# Designing a minibinder for a Streptomyces Hpt domain-containing protein

The target is an Hpt domain-containing protein from Streptomyces.

Target sequence: MAVQTQTQTDTFAALRDCFAADLAALIGDQAQRDDTPNAFIDLVEEVRDVLGASSIGAWQDASEDLDRAASHLADALTGVDGDQRSLLAWARTHLRDGIATAS

Starting binder: SKEKVVLDLNDPDAGNIIVYEDAEGNYYVVVKNIKEIIKNKNDEEFQEFLEELKEKFGASSSPQIEGDYLLIFADSEEEAKEIAKALLEYLKR

The two are predicted to dock like this:
Amino acid sequence: MAVQTQTQTDTFAALRDCFAADLAALIGDQAQRDDTPNAFIDLVEEVRDVLGASSIGAWQDASEDLDRAASHLADALTGVDGDQRSLLAWARTHLRDGIATAS
Amino acid sequence: SKEKVVLDLNDPDAGNIIVYEDAEGNYYVVVKNIKEIIKNKNDEEFQEFLEELKEKFGASSSPQIEGDYLLIFADSEEEAKEIAKALLEYLKR
């Protein structure tokens, strides 16, 4: 029997591997960040805020996607919603679209 | 540990339907711009189609809509591909 072991740390590490470099590049951020779930959410929110302050329409649209992503990630981290798989899949969907729209 | 694209369907009428495998081995199907794609379809018939998918493929395939996206989980790569093809055939009508 295959054992599936999932922790929030492993899950958020996968998200960082997929998205953190692209997110940081959108705002030119080279700051060292902790490798915690909260640090990743902070990065998403910082990019959201920088893009949302722009007069560029595509960046404002991307900011809305990143806002939805951050909200789902926060819900996944707090455990309030028992549908972790769904929250994380939605977060990935919004991260992909937000990054693509802002690029 | 990266997410990968398993299948990428593109159709002039059904749009882009993608099957992803996440780092945990979950398979899910995403349709972008679902609101635009279904704007000319009967809402009750679309909901019936979604229920048929759920019944055929089980509880893990409960369709979810948020914003312009439709998202459906599958229990296997084969099942996700079948869901994606069923979506293509329905949405292109």
């Amino acid at each position: 029997m295959a054992v599936q072991t999932q922790t929030q740390t492993d899950t958020f590490a996968a998200l960082r591997d997929c998205f953190a470099a692209d997110l940081a590049a959108l705002i030119g951020d080279q700051a060292q960040r902790d490798d915690t779930p909260n640090a990743f959410i902070d990065l998403v929110e910082e990019v959201r805020d920088v893009l949302g302050a722009s007069s560029i329409g595509a960046w404002q649209d991307a900011s809305e996607d990143l806002d939805r992503a951050a909200s789902h990630l926060a819900d996944a981290l707090t455990g309030v919603d028992g549908d972790q798989r769904s929250l994380l899949a939605w977060a990935r969907t919004h991260l992909r679209d937000g990054i693509a729209t802002a690029s | 540990s990266k997410e990968k694209v398993v299948l990428d369907l593109n159709d002039p009428d059904a749009g882009n339907i993608i099957v992803y495998e996440d780092a945990e081995g979950n398979y899910y199907v995403v349709v972008k711009n679902i609101k635009e794609i279904i704007k000319n379809k009967n809402d009750e018939e679309f909901q019936e189609f979604l229920e048929e998918l759920k019944e055929k493929f089980g509880a893990s395939s409960s369709p979810q809509i948020e914003g312009d996206y439709l998202l459906i989980f599958a229990d296997s790569e084969e099942e996700a591909k079948e869901i994606a093809k069923a979506l293509l055939e329905y949405l292109k009508r």

All structures and binding effects here are computed estimates, and none has been tested experimentally.

## The binder's sheet and neighbouring loops

The E3I, Y20W form of the binder is predicted to grip the target about as tightly as the starting design, which remains the baseline. Loop residue E3 trades its salt bridge to target R96 for packing on A14 and L15, while W20, on strand 2, leaves R96 for A89 and R92. New packing may offset the lost polar bonds.

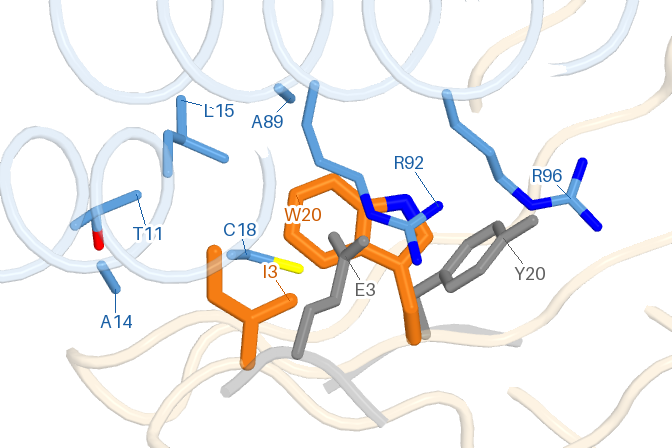
E3I and Y20W near target A14, L15, A89, R92 and R96, with old side chains gray, new ones orange and target residues blue. In every panel, a dashed line is a polar contact in that particular model; the text goes by what most predictions agree on, which may be fewer bonds.

Next come E24I and S60Q, and predicted affinity falls below the baseline. Both original loop residues only graze the target, at T11 and R85 respectively. The variant has no reliable bound model, and such faint contacts don't explain why.

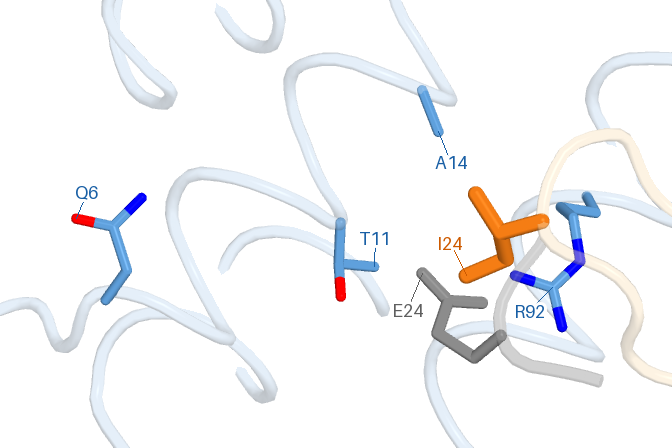
E24I with target Q6, T11, A14 and R92.

Let's talk about E24V alone. It hurts predicted binding. The light touch on target T11 disappears, although binder E3 gains a salt bridge to R92. Perhaps a branched hydrophobic residue suits this loop poorly.

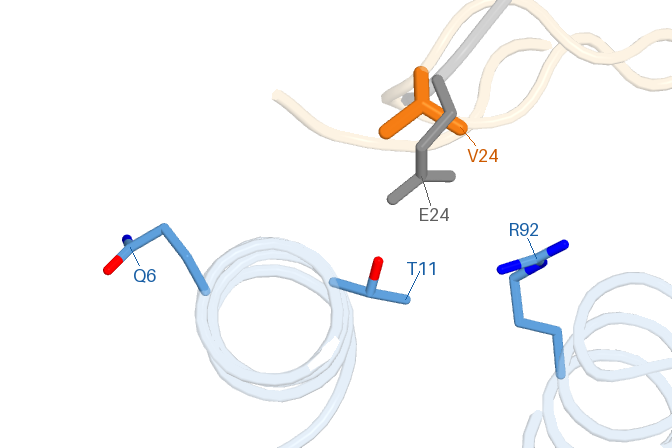
E24V with target Q6, T11 and R92.

With Q64T and F73Y, the modelled interaction is strongly disfavoured. In the baseline, Q64 on strand 4 hydrogen-bonds to target S86 and W90, and F73 on strand 5 packs against R85, S86 and A89. Threonine shortens the reach and tyrosine adds a hydroxyl to a packing surface. Either could matter, but the variant's placement is too uncertain to tell.

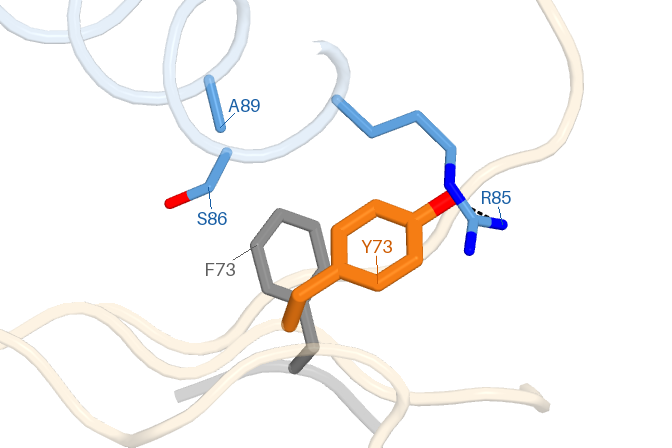
F73Y with target R85, S86 and A89.

The D22V, R93Q binder is predicted to hold the target much more tightly and becomes the baseline. Binder D22, on strand 2, only brushes target R92, whereas valine packs against it, a reminder that arginine offers a hydrocarbon stem as well as a charge. Binder E3 also gains a salt bridge to R92 and packing on F19. Binder position 93 makes no lasting contact either way, so valine is the likelier contributor, though it isn't isolated.

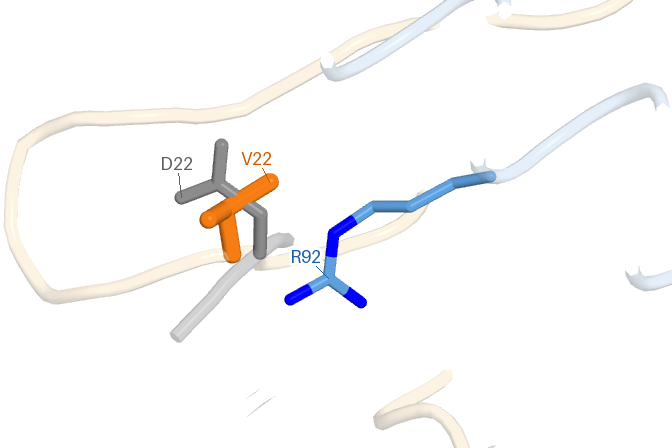
Binder D22V beside target R92.

For Y20F, N26E and Q64D together, computed affinity drops sharply. F20 still packs on target R96 but lacks the hydroxyl that bonded to it. E26 packs on R85 without asparagine's hydrogen bond, and the shorter D64 keeps W90 but loses S86. These lost bonds plausibly add up.

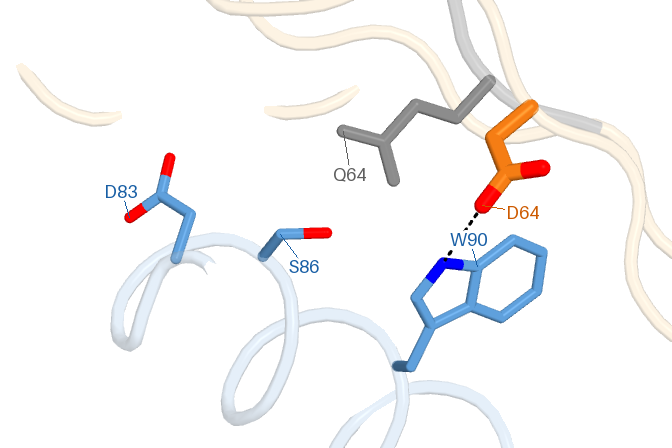
Q64D with target D83, S86 and W90.

## The binder's N-terminus and the region around target R85

Consider D8E, on strand 1. It helps predicted binding and is carried forward. Neither residue has a stable target contact, so the effect is presumably indirect. The binder's N-terminus rearranges: S1 packs on target F19, the backbones of S1 and K2 bond to target D22 and C18 respectively, and K2 gives up a salt bridge to target D22.

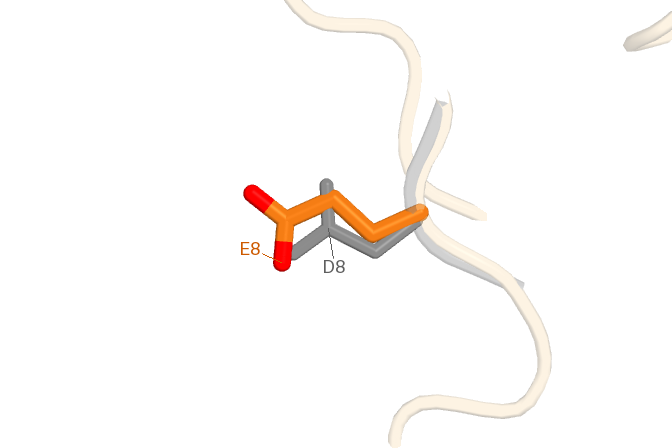
D8E, with no target residue close enough to draw.

Under E24K, E55K and S61E, the modelled interaction is favoured, giving a new baseline. Positions 24 and 55 have no steady hold on the target before or after. In contrast, loop position 61 goes from no stable contact to packing on target D83 and R85, with a salt bridge to R85. That bridge may outweigh the nearby negative charge of D83, though the lysines could also contribute.

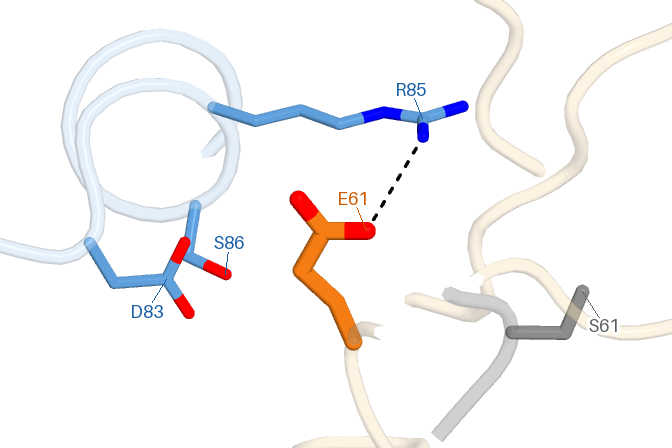
S61E with target D83, R85 and S86, the old binder laid onto the new pose.

The S1Y, E66H, F73L form is expected to grip far less tightly. Y1 loses the backbone bond to target D22. On strand 4, H66 keeps its packing on W90 but loses glutamate's hydrogen bonds to target H72 and H94, while the smaller L73 no longer reaches A89. Any of these losses could be responsible.

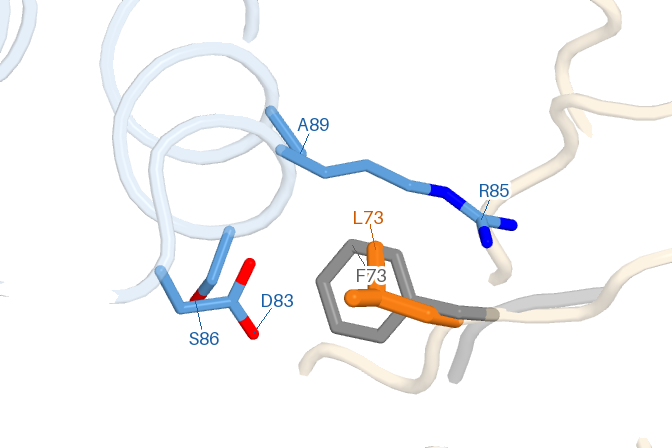
F73L with target D83, R85, S86 and A89.

With V22D and Y90K in the binder, predicted affinity is greatly reduced. The restored aspartate scarcely meets target R92, and the N-terminal backbone bonds vanish. This supports a role for valine's packing, although Y90K, which makes no steady contact, might disturb the binder's third helix.

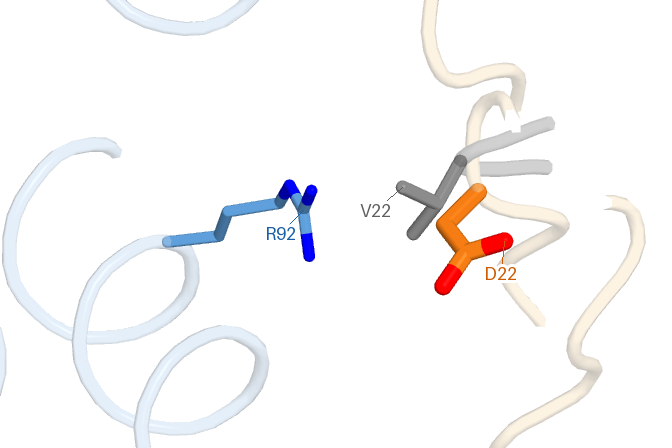
Binder V22D beside target R92.

Now take Y20N with E61S. The pair badly hurts modelled binding. N20 still hydrogen-bonds to target R96 but loses the packing that the ring supplied, and S61 gives up both D83 and R85. Weaker holds on these arginines are a plausible cause.

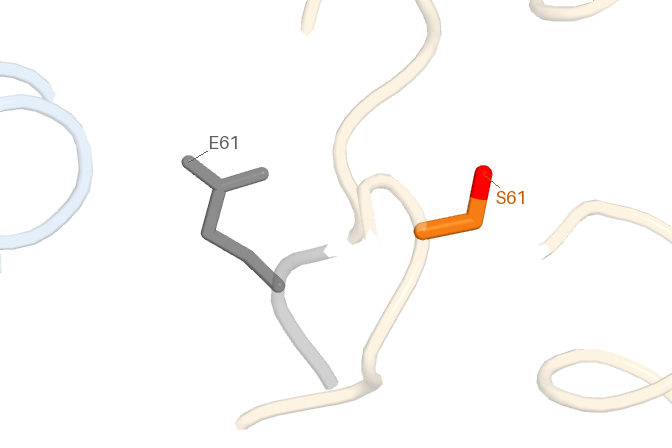
E61S, the old binder laid onto the new pose, with no target residue close enough to draw.

## The central strands and the region around target R92 and R96

Under E3D, Y27F and Y28I, the predicted interaction is heavily disfavoured. D3 retains the salt bridges to target R92 and R96 but loses glutamate's packing on C18, F19 and R96. On strand 3, F27 loses a backbone bond to R85. I28 only skims T93 and R96, where tyrosine packs on A89 and R92 and bonds to R96. Keeping the salt bridges is apparently not enough.

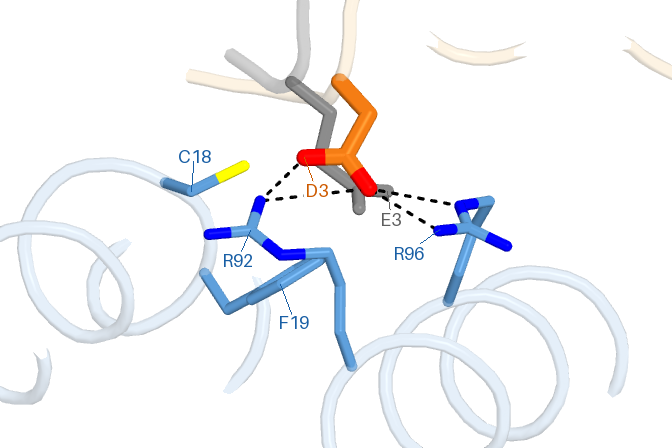
E3D with target C18, F19, R92 and R96.

The Y28L binder is predicted to grip less tightly. Leucine keeps the packing on target A89 but loses R92 and the hydrogen bond to R96, and neighbouring Y27 loses its backbone bond to R85. This isolated change suggests that tyrosine's long ring and polar tip are useful here.

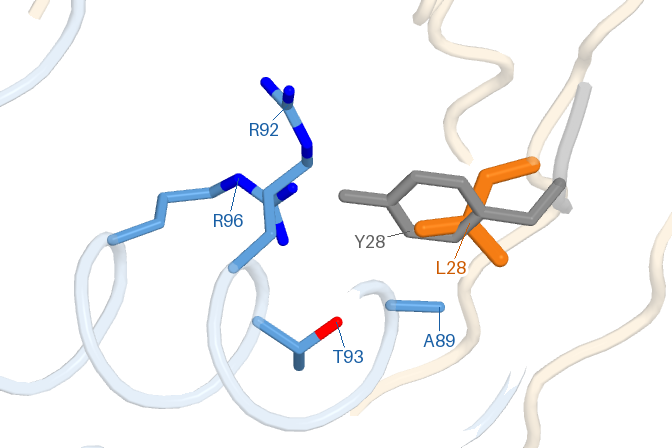
Y28L with target A89, R92, T93 and R96.

Combining E3K, E61P and L71H lowers computed affinity steeply. The binding geometry is unresolved, so the old contacts are the only guide. Lysine puts a positive charge where E3 pairs with target R92 and R96, and proline cannot salt-bridge to R85. Histidine brings polarity where L71, on strand 5, packs on A89 and W90.

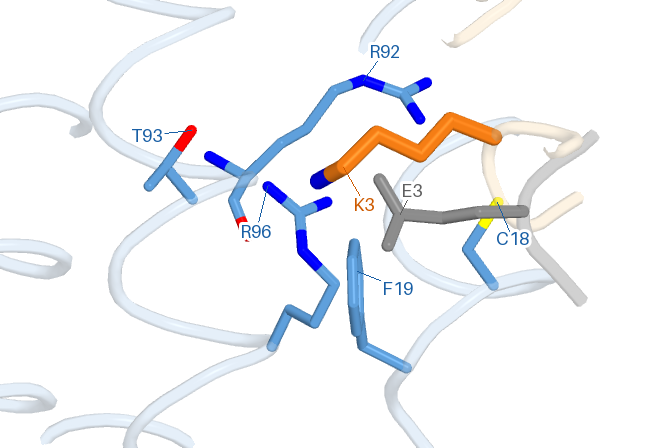
E3K with target C18, F19, R92, T93 and R96, the variant laid onto the earlier design's pose.

Let's talk about K2E with S62P. They hurt predicted binding. E2 loses the backbone bond to target C18 and barely reaches that residue, while S1 lets go of target D22. Loop position 62 has no stable contact in either form, so the visible losses are at the N-terminus.

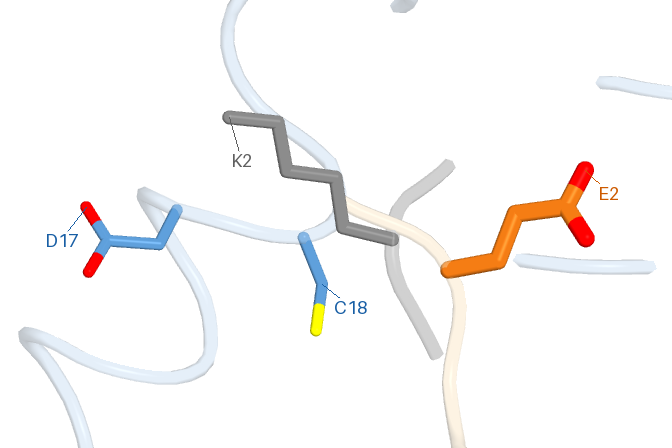
K2E with target D17 and C18.

## The edges of the interface

With Y28R and E66R, the interaction is predicted to be strongly disfavoured, and no dependable complex emerges. R28 would put a positive charge beside target R92 and R96, while R66 replaces the carboxylate that bonds to target H72 and H94. Both look like poor chemical matches.

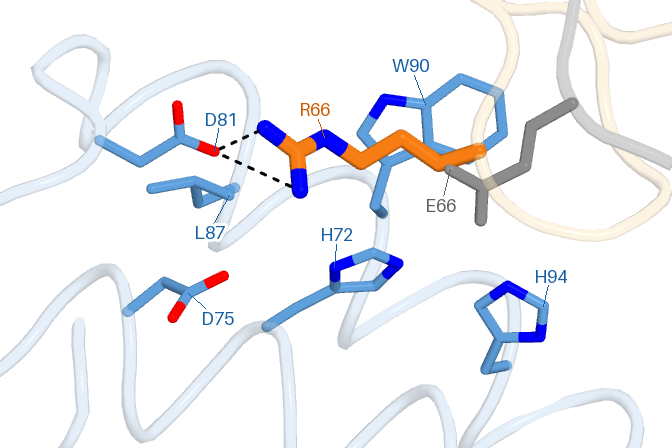
E66R with target H72, D75, D81, L87, W90 and H94.

The binder carrying E66D and D75E is expected to hold on much less tightly. D66 keeps target H72, W90 and H94 and adds a salt bridge to R68, and loop residue 75 still pairs with R85. These local contacts don't explain the drop. The N-terminal backbone bonds disappear, however, which may reflect a shift in how the binder sits.

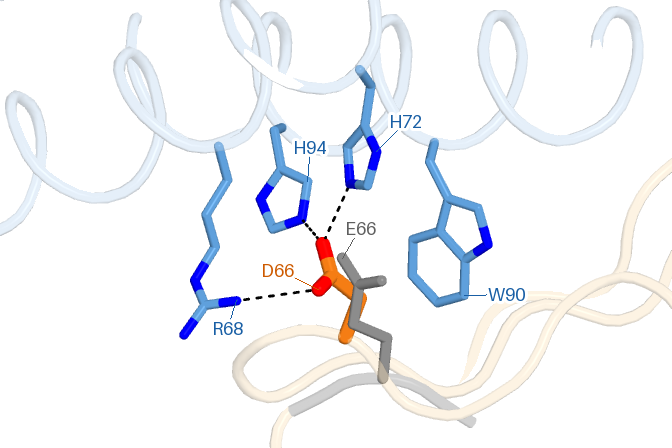
E66D with target R68, H72, W90 and H94.

For V22R, Y28F and A74P, predicted affinity falls far below the baseline, with no trustworthy bound structure. Arginine could repel target R92 where valine packs, and phenylalanine lacks the hydroxyl for R96. Proline could distort strand 5, where A74's backbone bonds to R85.

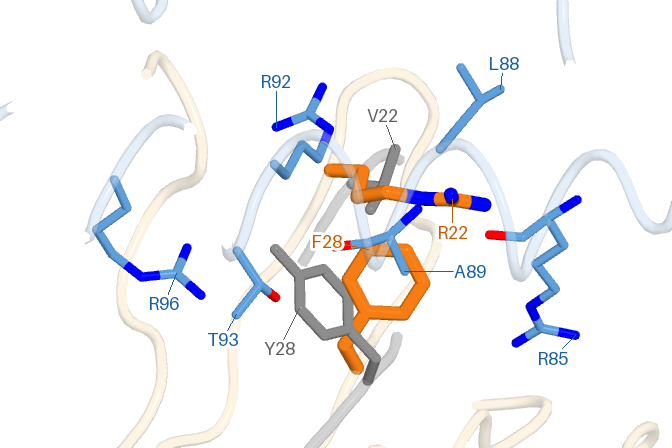
Y28F and V22R with target R85, L88, A89, R92, T93 and R96, the variant laid onto the earlier design's pose.

Consider K2E on its own. It severely hurts modelled binding. The backbone bonds to target C18 and D22 are lost again, along with binder E61's salt bridge to R85. Glutamate can make the same backbone bonds as lysine, so repulsion from target D17 and D22 may be displacing the terminus. Why the penalty is milder alongside S62P is unclear.

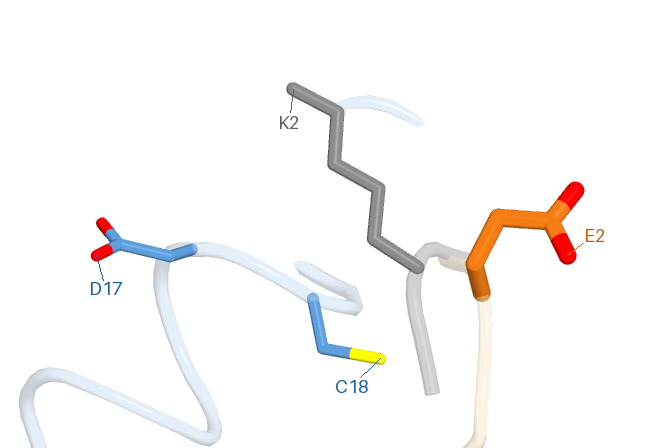
K2E alone, with target D17 and C18.

## What this target wants from a binder

The best design carries D8E, D22V, E24K, E55K, S61E and R93Q. Its interface is modelled with confidence, and it is predicted to bind much better than the starting design.

Final binder: SKEKVVLELNDPDAGNIIVYEVAKGNYYVVVKNIKEIIKNKNDEEFQEFLEELKKKFGASESPQIEGDYLLIFADSEEEAKEIAKALLEYLKQ

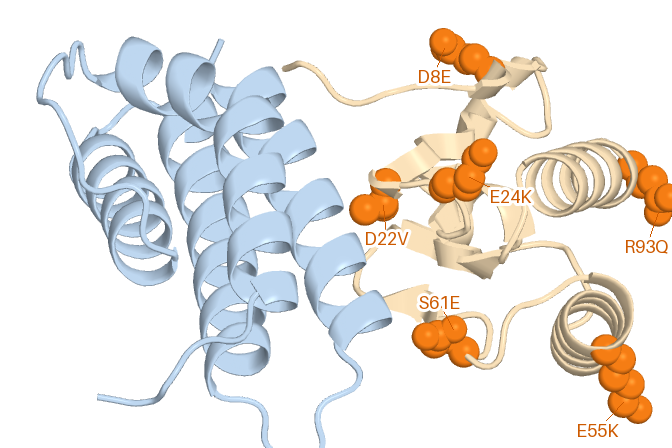
The final complex, with the target pale blue, the binder pale orange and side chains that differ from the start as orange spheres.

The predictions favor a binder that meets the target's arginines with both packing and polar bonds. Around target R92 and R96, that means glutamate at binder position 3, valine at 22 and tyrosines at 20 and 28. Target R85 is held by binder E61 and D75, with hydrogen bonds from N26 and the backbones of Y27 and A74.

The target surface around A89 and W90 takes hydrophobic packing from binder Y69, L71 and F73. At its rim, binder Q64 bonds to S86 and W90, E66 to H72 and H94, and K32 and Y69 to D97. The binder's S1 and K2 add backbone bonds to target D22 and C18.

The clearest things to avoid are glutamate at binder position 2, leucine at 28 and valine at 24, each unfavourable alone in the models. Positive charges facing the target's arginines and shorter side chains at 3, 64, 66 or 73 also look risky, though that evidence comes only from combined changes.